User: The target is Holliday junction resolvase from Eubacteriales.

Target sequence: MSINSKQKGKAGELELAKELAKYGYETRRSVQYNGKTEDSEADLVGLPGIHIECKRVEKLNIDDALEQADRDNKGKRDLPFYERVLPVVFHRKNRKKWKVTMYMEDFIELYREWSNGRG

Starting antibody Fv, numbered sequentially along each chain: VH: EVQLQQSGPGLVKPSQTLSLTCAISGDSITEPGSTWNWIRQSPSRGLEWLGRTIVSLFSRNDYAVSVKSRITINPDTSKNQFSLQLNSVTPEDTAVYYCARFKNIFKEEDEFYLEVVWGQGTMVTVSS VL: QAVVTQPASVSGSPGQSITISCTGTSSDVGFFGFVSWYQQHPGKAPKLIIYENSKRPSGISYRFSGSKSGNTASLTISGLQAEDEANYYCSSRGFEYSFGGGTKVTVL

Computed backbone of the complex, before any changes:
């Protein structure tokens, strides 16, 4: 792996953390806070209920990225509803907005909760 | 620097609405990275986060489940303040109410500082 | 409801070290969680003394230190002084910002 790939990955994670702070979330790079452990492979921690996989790349295989996020989430997607942690890929190309990719089932579950809150 | 000044009545009758206001000086309510919170404290329950409003890109509110059906937090950007309304109060809502600003400050590429500023507190008694 | 649990009280003599625990789950205190500690003297608003598990804000004495192991966070006050007699609250963030029940520190 090139040094540029490692630096771009770190820079992408810090960029995402700054974006999430605009929404009031205090996220940090996992390696900065916990070091490398077998218990977590999320790229950021501090967004409740979400396992964050961050891809700041020009070419992205979304299936591979989401499957990686799901594996690294270690089955927490299948926990009881209020304990569940959803694997989500946050990704961005140069000069494009941040996007998220997640399983459709997980999105619909969130949508139902949002719809119910509309009253 | 940043100061939060609270106002509102200290006595509210049961079944009525508790209303408090928090005026902000030294910063804008719209400043990115800030969240604007209401927290209360009673002898029986200690400190209790009630909710927050975030006024940056998408104005939104987050409320504690325990009060979600009764609470509204409203920002007023023109007056640089935010308010708490808690409906249908009971004596269980008797507490000191605080507003607070929580702000993420990024100092360096990968350094972070949390700043927390509290209002002076308002004792609210719910009694007939 | 409180997600995190603290002892009701802790006491120590001047000059000693005391430790206050704050126990929760992996999502509030553990790997995914961030713990803050607040000091509160009677009649005053809480004051942040530790954030992000172990960081001290400007102006907070190095006698206050924070750490965590597993799902338990700890606040240690070394060189205990009379002015440290206060209530101490841990807080965590999950979907809600939660406070522990508070620990009264008594200086003997």
């Amino acid at each position: 792996m090139s040094i540029n790939s490692k630096q771009k990955g770190k820079a992408g994670e810090l960029e995402l953390a700054k974006e999430l702070a605009k929404y009031g979330y205090e996220t940090r790079r996992s390696v900065q806070y916990n070091g490398k452990t077998e218990d977590s492979e999320a790229d950021l921690v501090g967004l409740p209920g979400i396992h964050i996989e961050c891809k700041r790349v020009e070419k992205l295989n979304i299936d591979d990225a989401l499957e990686q996020a799901d594996r690294d989430n270690k089955g927490k997607r299948d926990l009881p509803f209020y304990e569940r942690v959803l694997p989500v890929v946050f990704h961005r190309k140069n000069r494009k907005k941040w996007k998220v990719t997640m399983y459709m089932e997980d999105f619909i579950e969130l949508y139902r909760e949002w719809s119910n809150g509309r009253g | 620097e940043v100061q939060l000044q609270q106002s509102g009545p200290g006595l509210v009758k049961p079944s009525q609405t508790l209303s408090l206001t928090c005026a902000i000086s030294g910063d804008s309510i719209t400043e990115p990275g800030s969240t604007w919170n209401w927290i209360r404290q009673s002898p029986s329950r200690g400190l209790e986060w009630l909710g927050r409003t975030i006024v940056s890109l998408f104005s939104r509110n987050d409320y504690a489940v325990s009060v979600k059906s009764r609470i509204t937090i409203n920002p007023d950007t023109s007056k640089n303040q935010f308010s708490l309304q808690l409906n249908s109060v009971t004596p269980e809502d008797t507490a000191v109410y605080y507003c607070a600003r929580f702000k993420n400050i990024f100092k360096e590429e990968d350094e972070f500082y949390l700043e927390v500023v509290w209002g002076q507190g308002t004792m609210v008694t719910v009694s007939s | 409801q409180a997600v995190v649990t603290q002892p009701a009280s802790v006491s120590g003599s001047p000059g000693q070290s005391i430790t206050i625990s704050c126990t929760g789950t992996s999502s509030d205190v553990g790997f995914f969680g961030f713990v803050s500690w607040y000091q509160q003297h009677p009649g005053k608003a809480p004051k942040l003394i530790i954030y992000e598990n172990s960081k001290r804000p400007s102006g907070i004495s190095y006698r206050f230190s924070g750490s965590k192991s597993g799902n338990t966070a700890s606040l240690t006050i070394s060189g205990l002084q009379a002015e440290d007699e206060a209530n101490y609250y841990c807080s965590s963030r999950g979907f809600e910002y939660s406070f522990g029940g508070g620990t009264k520190v008594t200086v003997l």

Model: Every structure and every effect on binding here is a computed prediction, not a measurement.

User: The first trial is VL F31M, in CDR-L1. What happens?

Model: Predicted binding is essentially unchanged. VL Phe31 only grazes the target's Asn34, and methionine only grazes its Glu38, so neither hydrophobic side chain appears to contribute much. The starting design remains the current lead.

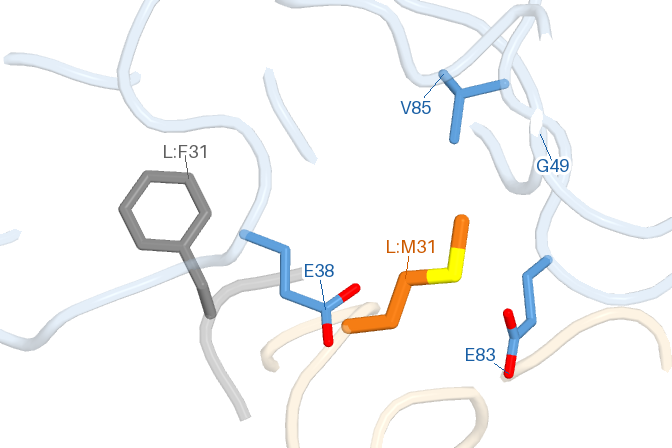
VL F31M near target Glu38, Gly49, Glu83 and Val85, with the old binder overlaid on the new pose, the old side chain gray, the new one orange and target residues blue. In every panel, a dashed line is a polar contact in that particular model; the text counts only contacts that most of the models share.

User: What about VH G33F, in CDR-H1?

Model: The modelled interface improves. Glycine hardly reaches the target's Ala21 and Lys22, whereas phenylalanine rests against both, probably covering nonpolar surface on that helix. The gain comes despite lost contacts elsewhere, including a hydrogen bond from VH Ser56 to the target's Lys22 backbone. This becomes the current lead.

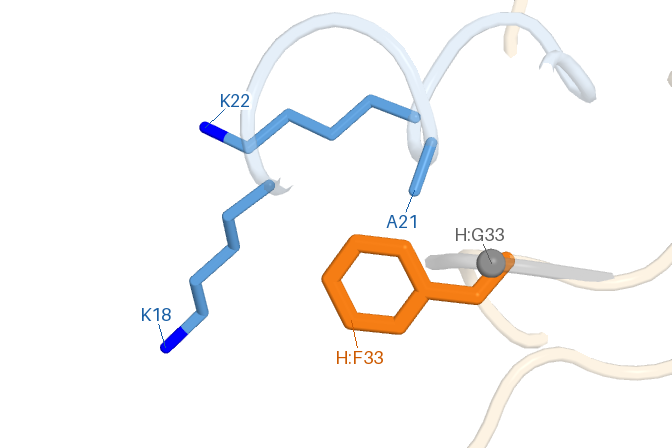
VH G33F beside target Lys18, Ala21 and Lys22.

User: And VH R60K, in CDR-H2?

Model: The predicted effect is neutral. In the current lead, VH Arg60 merely brushes the target's Trp114, and lysine finds no consistent partner. The swap keeps the charge and seems to have little to disturb. It is not kept.

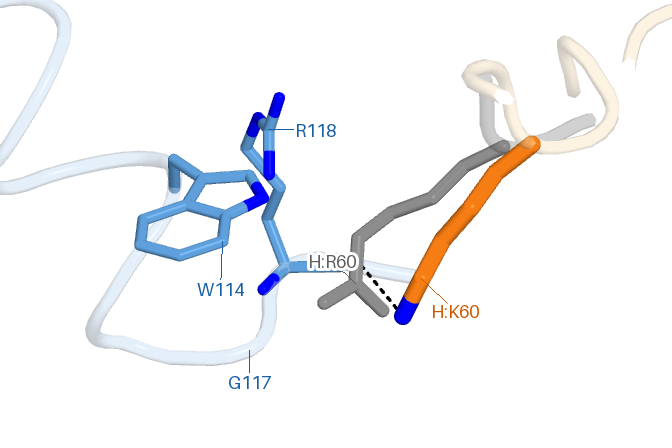
VH R60K with target Trp114, Gly117 and Arg118.

User: How does VH I54D fare, in the same loop?

Model: Predicted binding is much weaker. Isoleucine lies against the target's Tyr23, while the aspartate variant has no reliable pose. Burying a charge beside that aromatic ring is plausibly costly, though the pose is too uncertain to show this. VH Ile54 stays.

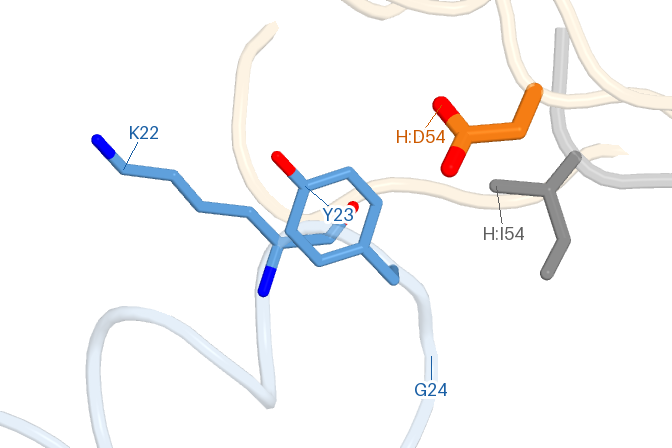
VH I54D near target Lys22, Tyr23 and Gly24.

User: What if VH N104L, in CDR-H3, is paired with VL F31R?

Model: Together they give a predicted gain. VH Asn104 only skims the target's Ala21, Tyr25, Glu26 and Arg28, while leucine settles against Ala21 and Glu26. VL Phe31, which in the current lead contacts the target's Asn34 and Val45, gives way to an arginine that forms a salt bridge with Glu38. VH Phe112 also gains a backbone hydrogen bond to the target's Arg28.

Closer packing and charge pairing could each contribute, and this trial cannot separate them. Both edits enter the current lead.

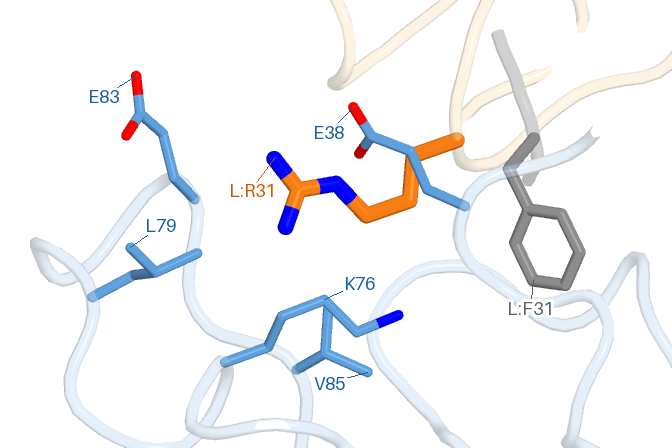
VL F31R with target Glu38, Lys76, Leu79, Glu83 and Val85, the old binder overlaid on the new pose.

User: What does VH E109I do in CDR-H3?

Model: It brings a large predicted loss. Both side chains make only glancing contact with the target's Leu14, and elsewhere VH Arg52 stops packing against the target's Gly24. These contacts do not explain so large a drop. The position may prefer a charged or polar residue, and the glutamate is retained.

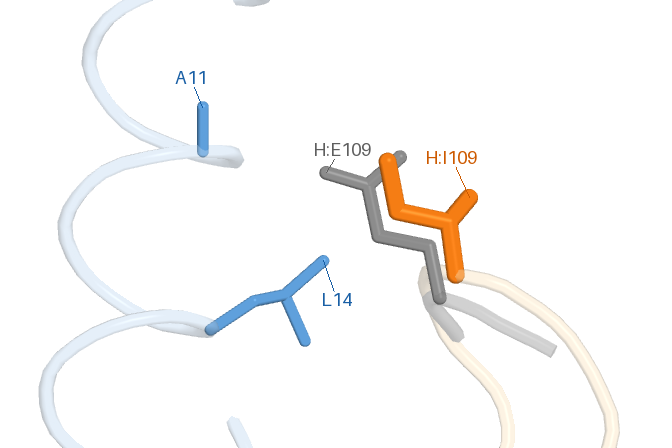
VH E109I near target Ala11 and Leu14.

User: How about VH F33G with VH I54V?

Model: The modelled interface deteriorates sharply. Returning to glycine removes a ring that now lies across the target's Lys18, Ala21 and Lys22. VH Ile54 lightly touches the target's Lys22, Tyr23 and Gly24, and valine grazes only Tyr23. VH Arg52 loses its hold on the target's Gly24, although VH Leu57 and Arg60 pick up contacts with Tyr23.

Losing the ring fits the earlier benefit of adding it, but valine's share is unknown. Neither edit is kept.

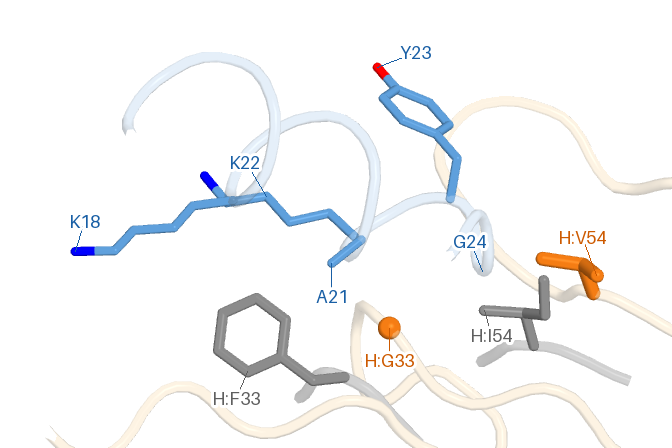
VH F33G and VH I54V with target Lys18, Ala21, Lys22, Tyr23 and Gly24.

User: And VL R31V with VL F95I, in CDR-L3?

Model: This pair is expected to hurt. VL Val31 contacts the target's Glu38 and Asp39 but cannot make arginine's salt bridge. VL Phe95 covers the target's Pro48 and Gly49, whereas isoleucine scarcely reaches Pro48. The backbone hydrogen bond from VH Phe112 to the target's Arg28 also goes. Either edit could be responsible, and the current lead stands.

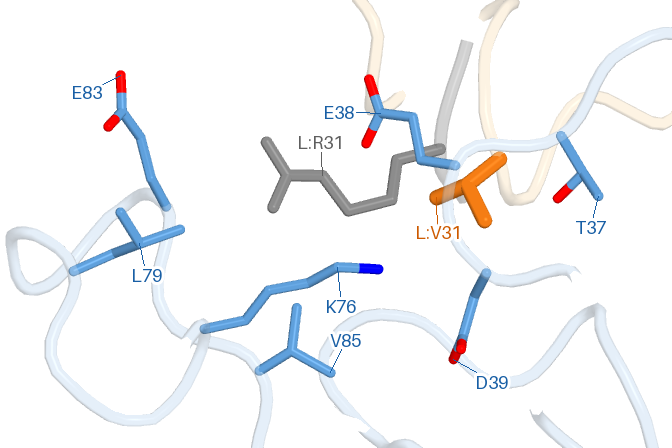
VL R31V among target Glu38, Asp39, Lys76 and Glu83.

User: What is the effect of VL R93M, also in CDR-L3?

Model: The predicted effect is negative. Arginine lies against the target's Glu26 and hydrogen-bonds to the backbone of Glu26 and Gly46. Methionine makes no lasting contact, and the VH Phe112 backbone bond is again lost. Methionine is long but has no side-chain hydrogen-bond donors, which probably matters here. VL Arg93 stays.

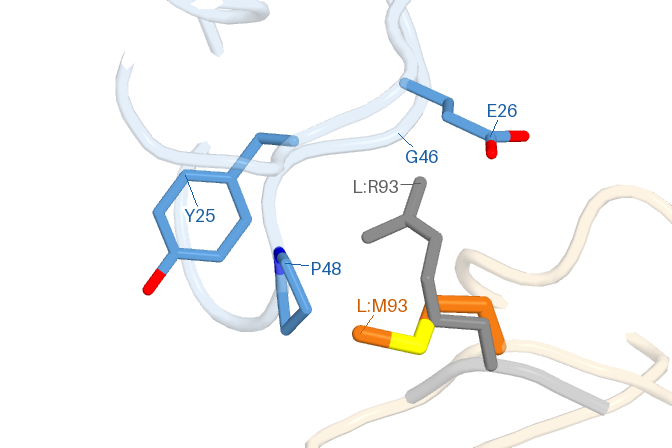
VL R93M with target Tyr25, Glu26, Gly46 and Pro48.

User: What about VL F95T on its own?

Model: The predicted loss is large. Phenylalanine sits on the target's Pro48 and Gly49, but with threonine the complex cannot be placed with confidence. Aromatic rings stack well on proline, and a small polar side chain probably cannot substitute. The edit is dropped.

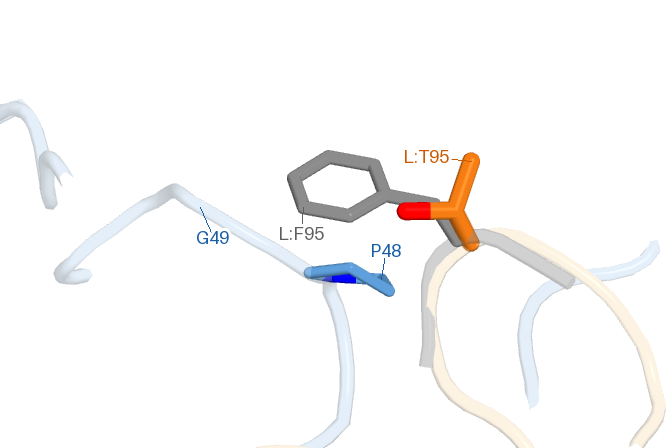
VL F95T by target Pro48 and Gly49.

User: How does VL F34L do, in CDR-L1?

Model: Predicted binding is weaker. Phenylalanine spans the target's Glu26, Arg28, Tyr33 and Val45, and leucine keeps only Arg28. VL Tyr97 gains a hydrogen bond to the target's Glu26, but the VH Phe112 backbone bond disappears. Leucine seems too small for this broad patch, so the current lead is unchanged.

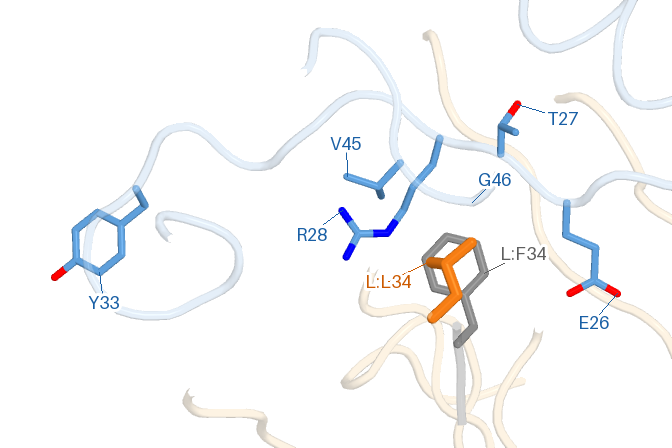
VL F34L with target Glu26, Arg28, Tyr33 and Val45.

User: And VL F34Y together with VH D110G, in CDR-H3?

Model: The modelled interface deteriorates. VL Tyr34 keeps most of phenylalanine's packing, trading the target's Tyr33 for Gly46, and hydrogen-bonds to the backbone of Arg28 and Val45. However, VL Arg93 loses its bonds to the target's backbone. VH Asp110 has a salt bridge with the target's Lys10 and a backbone hydrogen bond to Gln32, while glycine only brushes Leu14.

The cost could come from the missing charge, from tyrosine disturbing VL Arg93, or from both. Neither edit is carried forward.

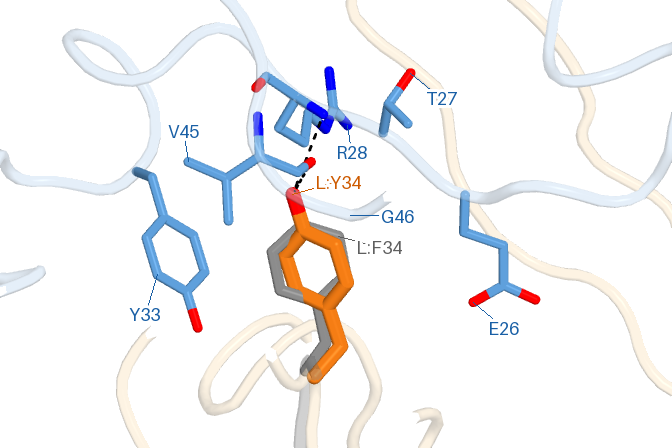
VL F34Y with target Glu26, Arg28, Tyr33, Val45 and Gly46.

User: What happens with VH F112E, in CDR-H3?

Model: It is expected to hurt badly. Phenylalanine contacts the target's Ala17 and Arg28, with a backbone hydrogen bond to Arg28. Glutamate still lies against Arg28 but forms no salt bridge and loses the other interactions. The site appears to need a broad nonpolar face more than an opposite charge. VH Phe112 remains.

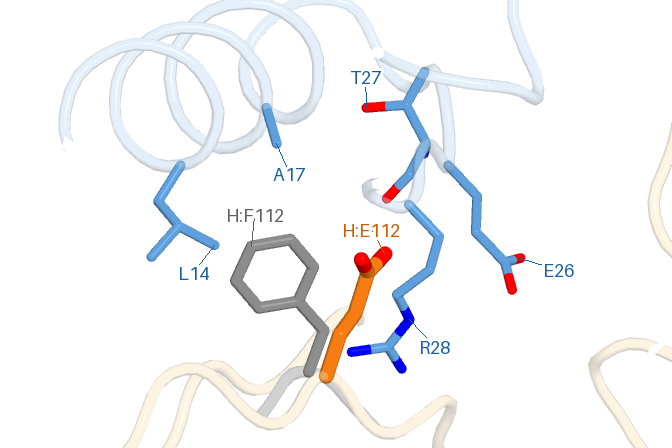
VH F112E with target Leu14, Ala17, Glu26 and Arg28.

User: What about VL G94A, in CDR-L3?

Model: Predicted binding is stronger. Glycine and alanine both just graze the target's Pro48, so the local contact does not account for it. Elsewhere, VL Ser27 gains a hydrogen bond to the target's Tyr82 backbone, VL Phe32 packs against its Glu83, and VH Asp110 against its Lys10. Alanine restricts backbone motion and may steady the loop. This becomes the current lead.

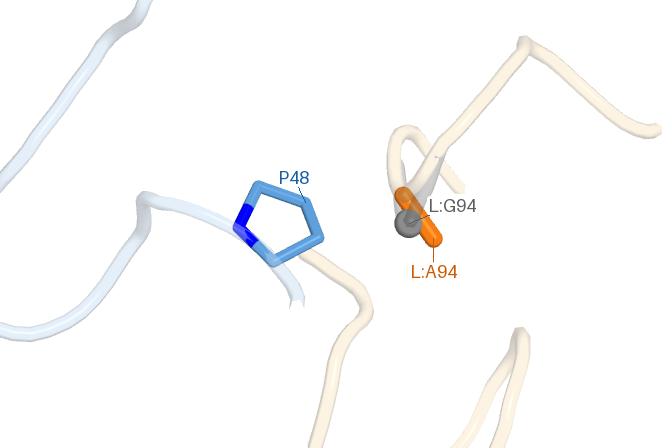
VL G94A next to target Pro48.

User: And VH E109D?

Model: The modelled interface is about the same. Glutamate skims the target's Leu14, and the shorter aspartate has no regular contact. Set beside the isoleucine result, this suggests that charge or polarity matters more here than reach. The current lead keeps glutamate.

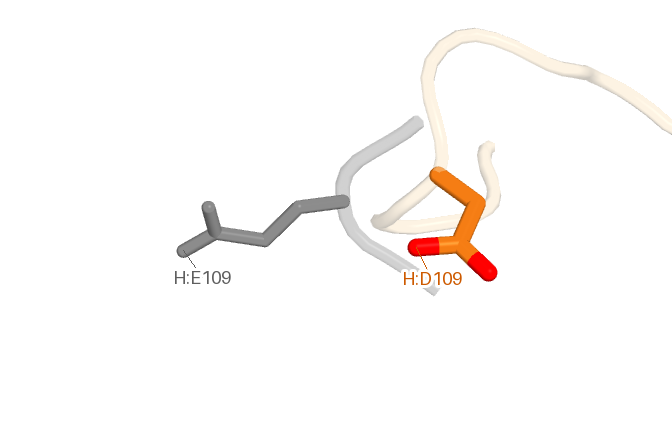
VH E109D with the old binder overlaid on the new pose and no target residue near enough to draw.

User: How does VH R52H fare, in CDR-H2?

Model: The predicted effect is strongly negative. Arginine hydrogen-bonds to the target's Gly24 backbone, while histidine makes no stable contact, probably because it is too short. VL Arg93 picks up a bond to that backbone, but the VL Ser27 bond to the target's Tyr82 is among several contacts lost. The edit is not kept.

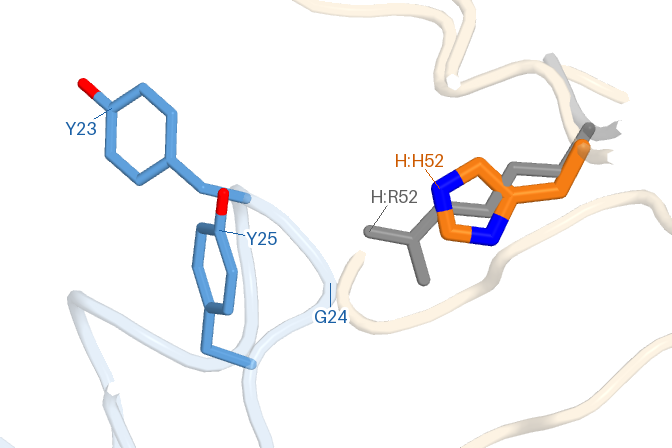
VH R52H near target Tyr23, Gly24 and Tyr25.

User: Which design is best overall?

Model: It is the one carrying VH G33F, VH N104L, VL F31R and VL G94A. Its predicted binding is much stronger than the starting design's, with moderate confidence in the modelled interface.

Its sequence is: VH: EVQLQQSGPGLVKPSQTLSLTCAISGDSITEPFSTWNWIRQSPSRGLEWLGRTIVSLFSRNDYAVSVKSRITINPDTSKNQFSLQLNSVTPEDTAVYYCARFKLIFKEEDEFYLEVVWGQGTMVTVSS VL: QAVVTQPASVSGSPGQSITISCTGTSSDVGRFGFVSWYQQHPGKAPKLIIYENSKRPSGISYRFSGSKSGNTASLTISGLQAEDEANYYCSSRAFEYSFGGGTKVTVL

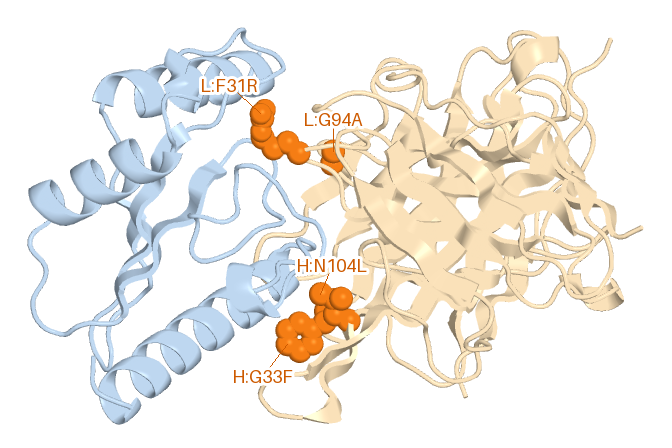
The whole final complex, with the target pale blue, the binder pale orange and side chains that differ from the start as orange spheres.

User: What does this target want from a binder?

Model: The predictions favor aromatic rings on its exposed patches: VH Phe33 on the target's Lys18, Ala21 and Lys22, VH Phe112 against its Arg28, VL Phe34 across its Glu26, Tyr33 and Val45, and VL Phe95 on its Pro48. They also favor long hydrogen-bond donors, with VH Arg52 reaching the target's Gly24 backbone and VL Arg93 the backbone of its Glu26 and Gly46.

Away from those anchors, they support a hydrophobic residue at VH 54, an acidic one at VH 109 and alanine over glycine at VL 94. VH Leu104 and VL Arg31 are supported as a pair, though in the final model that arginine packs against the target's Asp39 and Lys76 instead of bridging to Glu38. VH Asp110, opposite the target's Lys10, looks worth keeping but is never edited alone.

The changes they disfavor are shrinking the aromatic anchors, replacing the backbone-binding arginines, putting an acid at VH 54 or VH 112, and putting isoleucine at VH 109.